# Tuning a nanobody against UPF0235 protein OA2633_10629

The starting design was a 125-residue nanobody that lay along a helix and a neighbouring strand of its target, UPF0235 protein OA2633_10629 from Alphaproteobacteria. All structures and binding changes here came from a computational model assessing predicted interfaces, not from measurements.

Target sequence: MKDGLRLFVRVQPRASRAGFDGARAGTDGRIRLAARVRAAPDKGAANTELCALTAKTLGVPKSTVSVIAGATQREKTLLVRSEESIQLLDAVTALLHDPGS

Starting nanobody: QVQLQESGGGLVQAGGSLRLSCAASGGTSRIELMGWFRQAPGKEREFVAASFRIGGITYYADSVRGRFTISRDNAKNTVYLEMNSLKPEDTAVYYCAATLREGGSRTRYYGTWFWGQGTQVTVSS

Modelled complex:
Amino acid sequence: MKDGLRLFVRVQPRASRAGFDGARAGTDGRIRLAARVRAAPDKGAANTELCALTAKTLGVPKSTVSVIAGATQREKTLLVRSEESIQLLDAVTALLHDPGS
Amino acid sequence: QVQLQESGGGLVQAGGSLRLSCAASGGTSRIELMGWFRQAPGKEREFVAASFRIGGITYYADSVRGRFTISRDNAKNTVYLEMNSLKPEDTAVYYCAATLREGGSRTRYYGTWFWGQGTQVTVSS
């Protein structure tokens, strides 16, 4: 059995710079992690970049990050697997912290 | 300093339910994450569930998803773990955990972890 964390994100494709912008209200009023990717929103390119960006930001291997819901929508769910739960939780907490704070 | 106090542990038969509580005191406005870890005898402490203050975002270990529900009452600085459909393998000491939001100057979040003393959950077959 292994830990898996689900991250709820809202993705802006075609951005000039990739990155995360902290937590923001989504279209349904639910809070989501705001993400920007450079890729166009076509078939998997944005998803591939989002997984790579997420893995780099969290310090986990790219293979441990996958899109498990919303593959064709801006509001997506990522699954992140890690055997280092405390380290992963610290990294996720940092992502939720707005850089402007 | 933040202090965490767990309650609600005990002995229950397989298939049963328990509700754990963890109340935080001291400096609680800076708490970003509250959650639960557990440690069975001879095993490493493992993640169970977490609740973030912002947006009610929650995360669960796969082993408990669908059976356990974490919830949070920010006015009381308290997190709850509702454990249903308990199995003998859920037997462990359950620890409340919290992280404080502390400013990092450049590129990194610096969190300080606080741990409760633990509450025993025993699930008999």

Numbering is sequential along each chain, without an antibody scheme, and residues are the binder's unless marked as the target's.

Framework residues F37, F47 and W115 joined L33 of CDR1 and W113 of CDR3 to cover the start of the helix, around target I86 and L89. Farther along lay E32, F52, Y109 and R101. On the strand, Y59 rested against target L5, R6 and L7, while D62 formed a salt bridge with target R6. Each step was made from, and compared with, the best design so far, the baseline.

## The helix face and adjoining strand

In step 1, once F52→L and Y59→R were made in CDR2, the predicted grip was looser than the baseline's. F52 had covered target V92, T93 and L96, and Y59 the strand. The variant could not be placed reliably, so its contacts were unknown, but losing both rings may have cost packing.

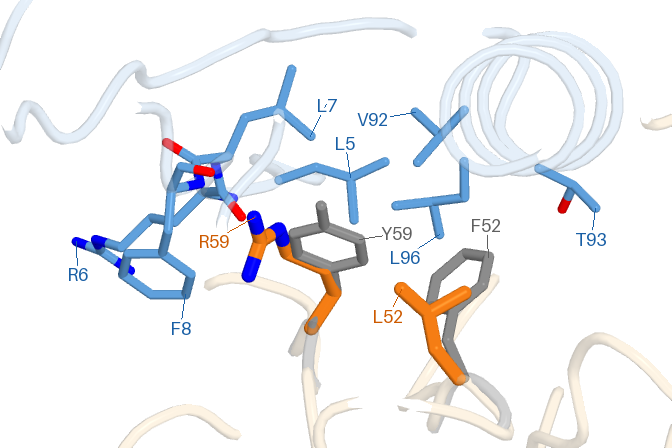
F52→L and Y59→R overlaid on the earlier pose, with old side chains gray, new ones orange, and target residues including R6, V92 and L96 blue. Only one of the repeated predictions is pictured each time, with dashes for its possible hydrogen bonds; the discussion ignores those that don't recur across predictions.

Step 2, L33→A with I57→T, was predicted to impair binding. L33 had leaned on target L89, while I57 in CDR2 had grazed target I31 and L96. No dependable pose emerged; both mutations removed hydrophobic surface, and either could have been responsible.

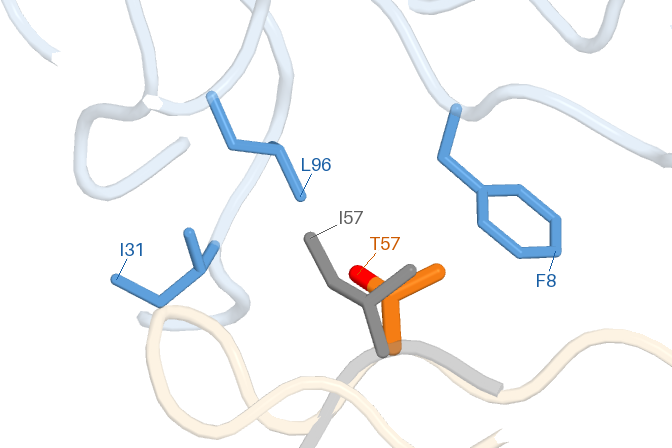
I57→T overlaid on the earlier pose, near target F8, I31 and L96.

W113→R, applied in step 3, yielded a looser predicted binder. The tryptophan had packed against target I86, L89 and D90, hydrogen-bonding to the last. Arginine might have paired with that aspartate, but the pose became uncertain, suggesting that the broad ring mattered more.

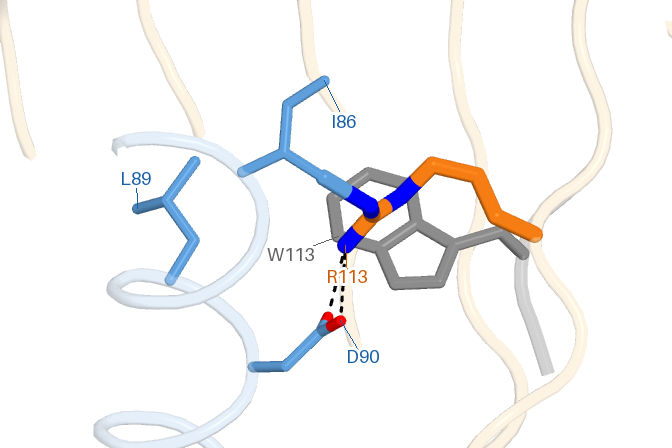
W113→R beside target I86, L89 and D90.

With Y59→K in step 4, the nanobody was expected to hold on more loosely. The tyrosine's strand contacts had no trustworthy replacement. Lost packing and a positive charge beside target R6 were both plausible causes.

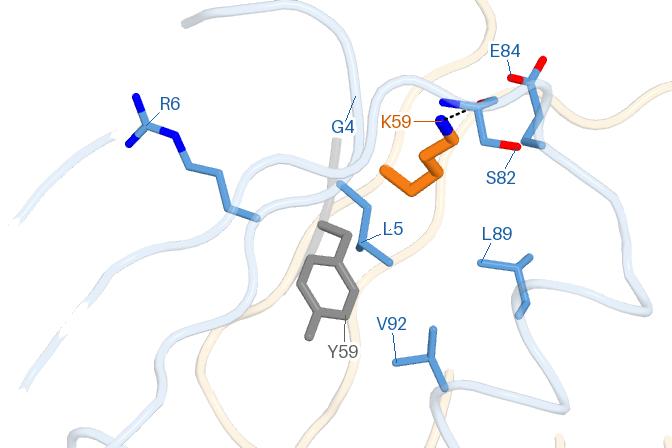
Y59→K with target residues including L5, R6 and E84.

Step 5, L33→Y plus Y109→Q, was computed to weaken binding. The old residues had touched target L89 and target T93 and A94, respectively. Tyrosine may have crowded position 33, though without a settled pose that remained a guess.

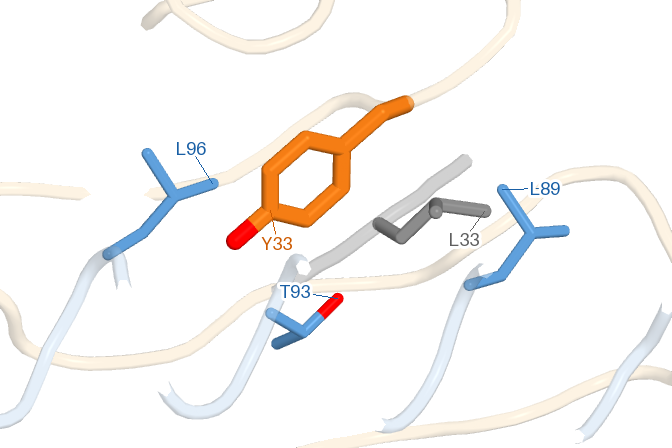
L33→Y near target L89, T93 and L96.

F52→H and Y59→E in step 6 gave a weaker binder in the model. Polar side chains replaced the rings on the helix and strand, and the binder's placement became unclear. An acid near target R6 was evidently not enough to carry this pair.

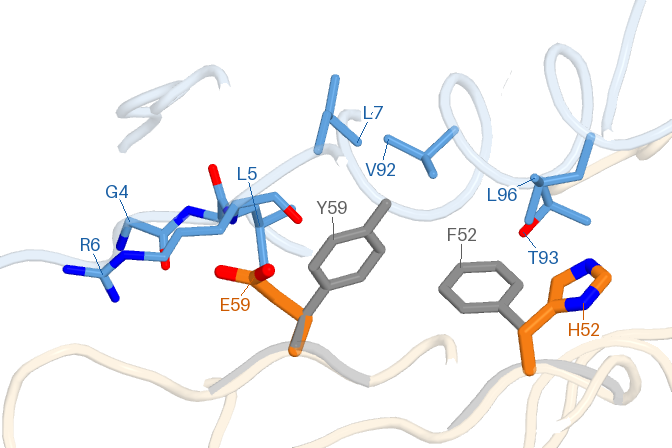
F52→H and Y59→E overlaid on the earlier pose, near target R6, V92 and L96.

After I57→P and T99→V in step 7, the computed grip loosened. Both old residues had made only glancing contact, T99 from CDR3 to target D90 and T93. Proline might have distorted CDR2, but there was no reliable pose to check.

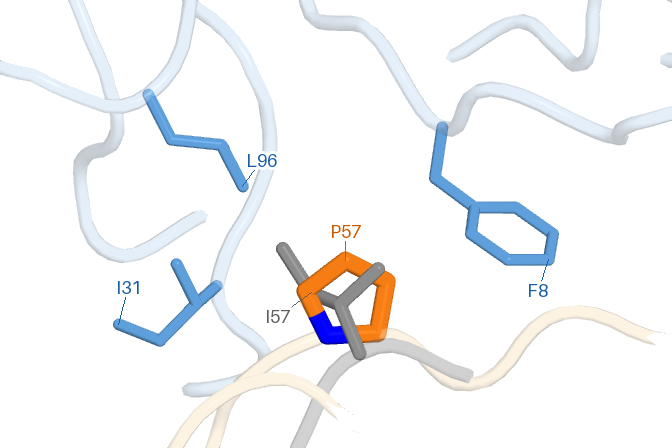
I57→P overlaid on the earlier pose, near target F8, I31 and L96.

## The CDR3 rim

Step 8, G55→S in CDR2 with Y109→F in CDR3, was expected to hurt binding. G55 had brushed target I31, and Y109 had rested on the helix. The variant did not dock convincingly, leaving the lost glycine flexibility and the lost hydroxyl both suspect.

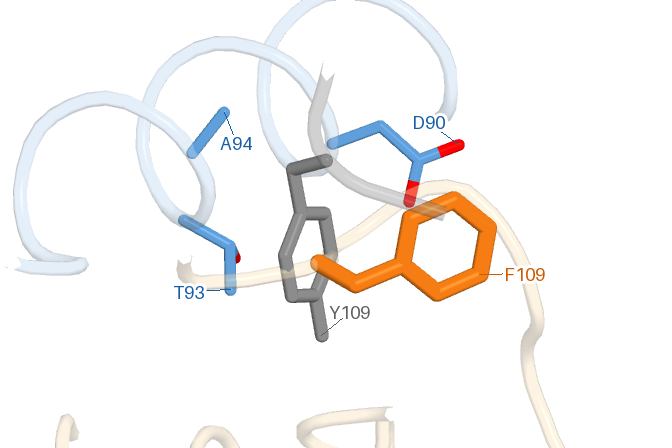
Y109→F overlaid on the earlier pose, near target D90, T93 and A94.

Y109→H in step 9 yielded a tighter predicted binder, which replaced the starting design as baseline. Tyrosine had packed against target T93 and A94, whereas the smaller histidine kept no consistent contact. The contacts did not explain the gain.

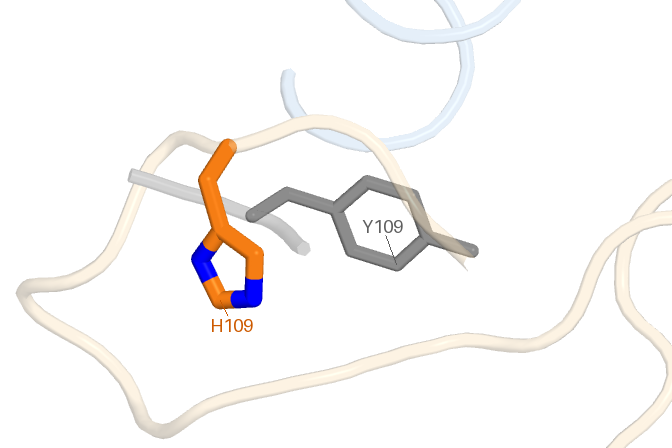
Y109→H with the old binder overlaid on the new pose and no target residue close enough to draw.

## CDR2 between strand and helix

Once I57→W and Y59→D were made in step 10, the modelled grip tightened, and both were kept. In the baseline, I57 had touched target I31 and L96. W57 spread across target L7, F8, R32, L33 and L96 and hydrogen-bonded to the backbone of target I31.

D59 gave up the tyrosine's contacts with target L7 and V92 but stayed against target L5 and R6, adding a salt bridge to that arginine and a hydrogen bond to its backbone. Both mutations looked complementary, though this step could not divide the credit.

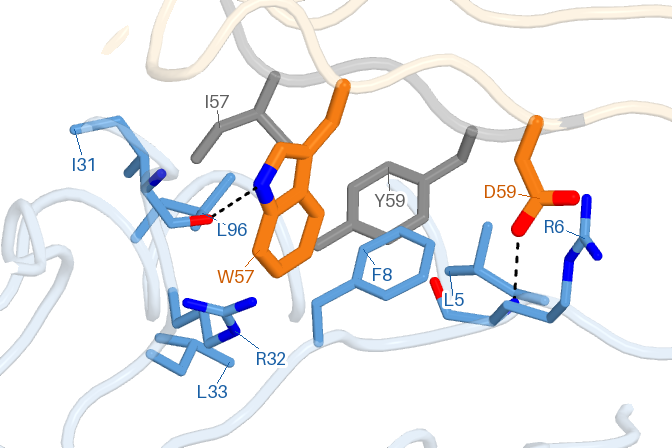
I57→W and Y59→D among target residues including R6, F8, I31 and L96.

Step 11, F52→L with I54→V, was predicted to impair binding severely. L52 kept target L96 but traded target V92 for T93. I54 had packed against target L96 and H97, while V54 only skimmed the histidine. W57 also rearranged, losing its hydrogen bond to target I31 and gaining one to target R6. The smaller side chains may have left the loop poorly supported.

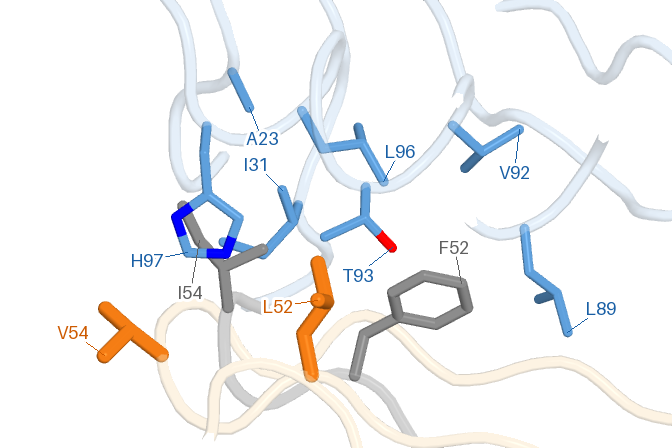
F52→L and I54→V near target V92, T93, L96 and H97.

## CDR3 along the helix

R101→V in step 12 produced a far looser binder in the model. Both side chains packed against target H97, but the overall pose shifted. The local contact alone did not account for the loss.

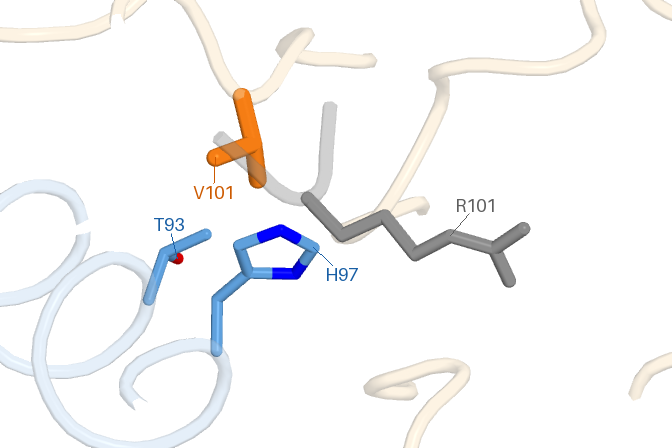
R101→V beside target T93 and H97.

With F52→L and R106→K in step 13, the expected grip was again far looser. R106 had contacted target S101, whereas K106 scarcely reached target D98. As in step 11, position 52 lost target V92, position 54 lost target L96, and W57 lost its bond to target I31. That repetition pointed toward F52→L, although it was never tried alone.

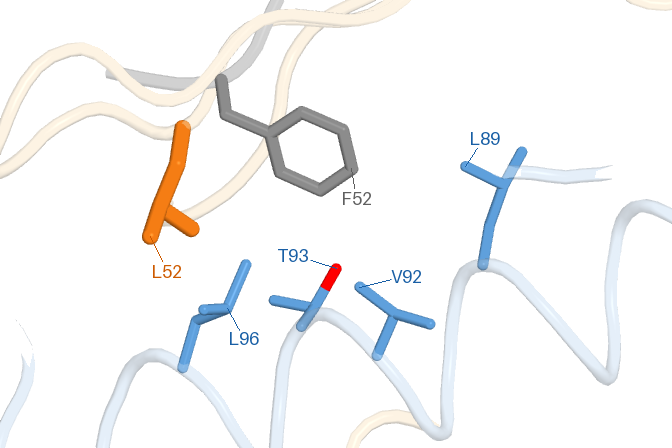
F52→L facing target L89, V92, T93 and L96.

Step 14, G103→R plus W113→Y, was computed to damage binding badly. G103 had had no stable contact, while W113 had covered target I86, L89 and D90. No credible pose resulted. Given step 3, losing tryptophan was the likelier cause, but the new arginine could have contributed.

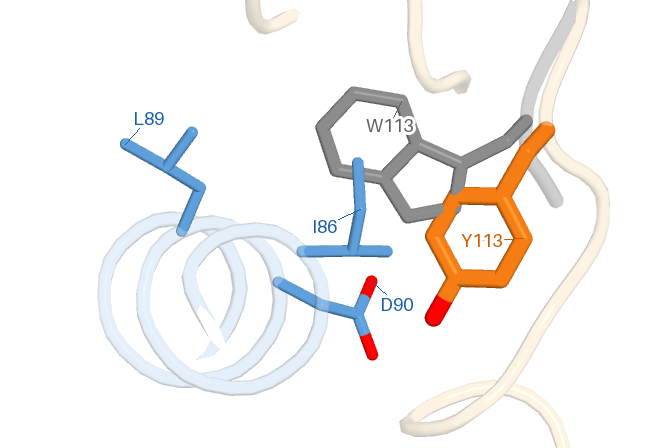
W113→Y overlaid on the earlier pose, beside target I86, L89 and D90.

L100→N in step 15 yielded a binder computed to be about equivalent to the baseline, and it was not kept. Neither side chain steadily touched the target, which fitted the indifference to polarity.

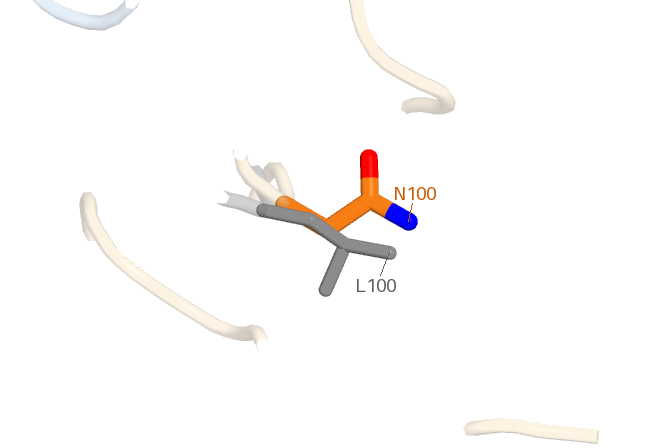
L100→N, with no target residue close enough to draw.

## The patch around target I31

Once W57→I was made in step 16, the predicted grip loosened. Isoleucine reached only target I31 and L96, losing the wider packing and the backbone hydrogen bond, and D59 lost its salt bridge to target R6. This reversal isolated a contribution from tryptophan, which may also have helped position D59.

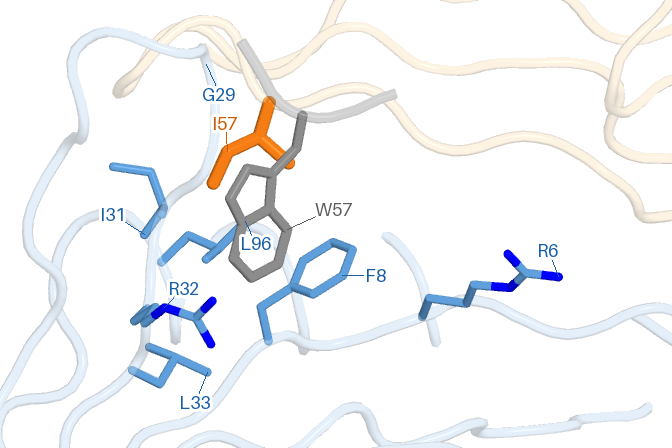
W57→I among target residues including R6, F8, I31 and L96.

Step 17, G55→F, was predicted to improve binding and entered the baseline. Where glycine had just grazed target I31, phenylalanine lay against target G22, A23, I31, R32, L33 and L96. F52 also picked up target L5. The new ring appeared to fill a largely nonpolar patch that glycine had left uncovered.

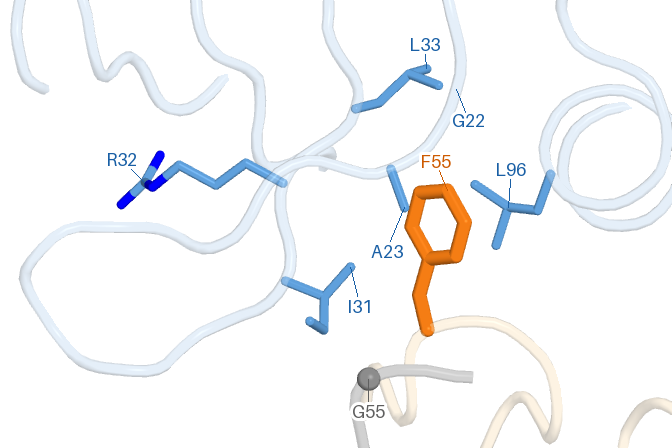
G55→F beside target G22, A23, I31, R32, L33 and L96.

## Around target T93 and H97

F52→W with T99→I in step 18 yielded a tighter modelled binder, and both were carried forward. W52 kept target L5, V92 and L96, added target L89 and T93, and hydrogen-bonded to the threonine. I99 packed on target T93, where T99 had only brushed target D90. Elsewhere, F47 gained target L5, and D62 left target D3, shedding both a backbone hydrogen bond and a like-charge contact. Fuller coverage of the helix was a plausible explanation, with neither mutation isolated.

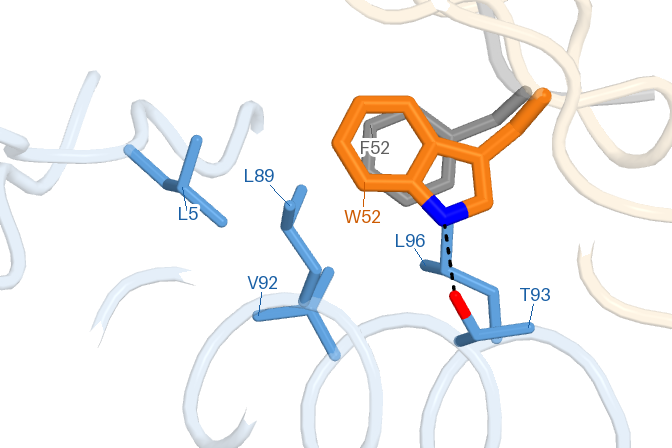
F52→W facing target L5, L89, V92, T93 and L96.

After R101→V and G111→S in CDR3 in step 19, the nanobody was predicted to grip more tightly, and both stayed. Position 101 still touched target H97, and position 111 still only grazed target D90. F55 gained packing on target R32 relative to the baseline, and D62 returned to target D3. These contacts did not explain the contrast with step 12; the serine or the intervening mutations may have changed how valine was tolerated.

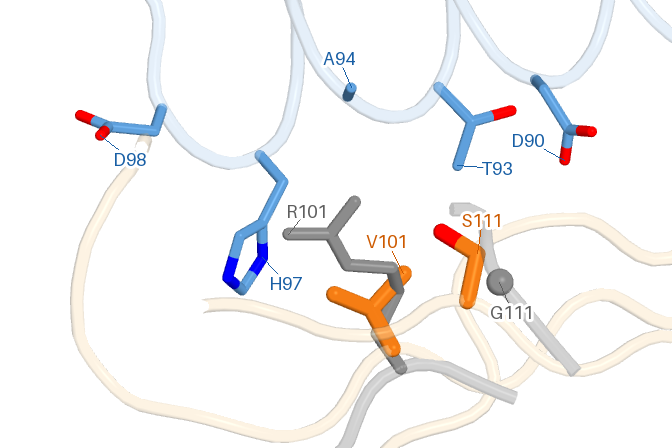
R101→V and G111→S near target D90, T93, A94, H97 and D98.

## The interface as a whole

The best design came from step 19 and carried F52→W, G55→F, I57→W, Y59→D, T99→I, R101→V, Y109→H and G111→S. It was predicted to bind far better than the start, with a confidently modelled interface.

Final nanobody: QVQLQESGGGLVQAGGSLRLSCAASGGTSRIELMGWFRQAPGKEREFVAASWRIFGWTDYADSVRGRFTISRDNAKNTVYLEMNSLKPEDTAVYYCAAILVEGGSRTRHYSTWFWGQGTQVTVSS

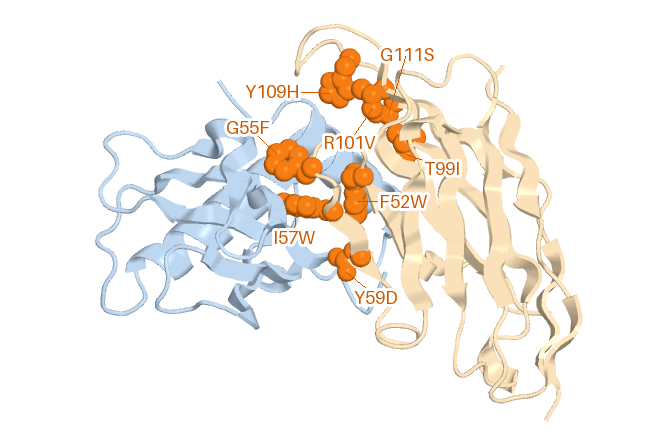
The final complex, with the target pale blue, the binder pale orange and side chains that differ from the start as orange spheres.

The predictions favored large aromatics in CDR2: W52 against the helix, F55 over target A23 and I31, and W57 across the strands with a backbone hydrogen bond. Alongside W57, they favored a short acid at 59 facing target R6. At the start of the helix, they favored keeping W113 within the hydrophobic cover of L33, F37, F47 and W115, with I99 nearby on target L89 and T93.

They disfavored shrinking 57, lysine at 59 and arginine at 113, and every variant with leucine or histidine at 52 fared worse, though always with a second mutation. Histidine was preferred at 109 for no clear structural reason. Valine at 101 was favored only together with S111 in the remodelled interface, so it would be risky to copy alone.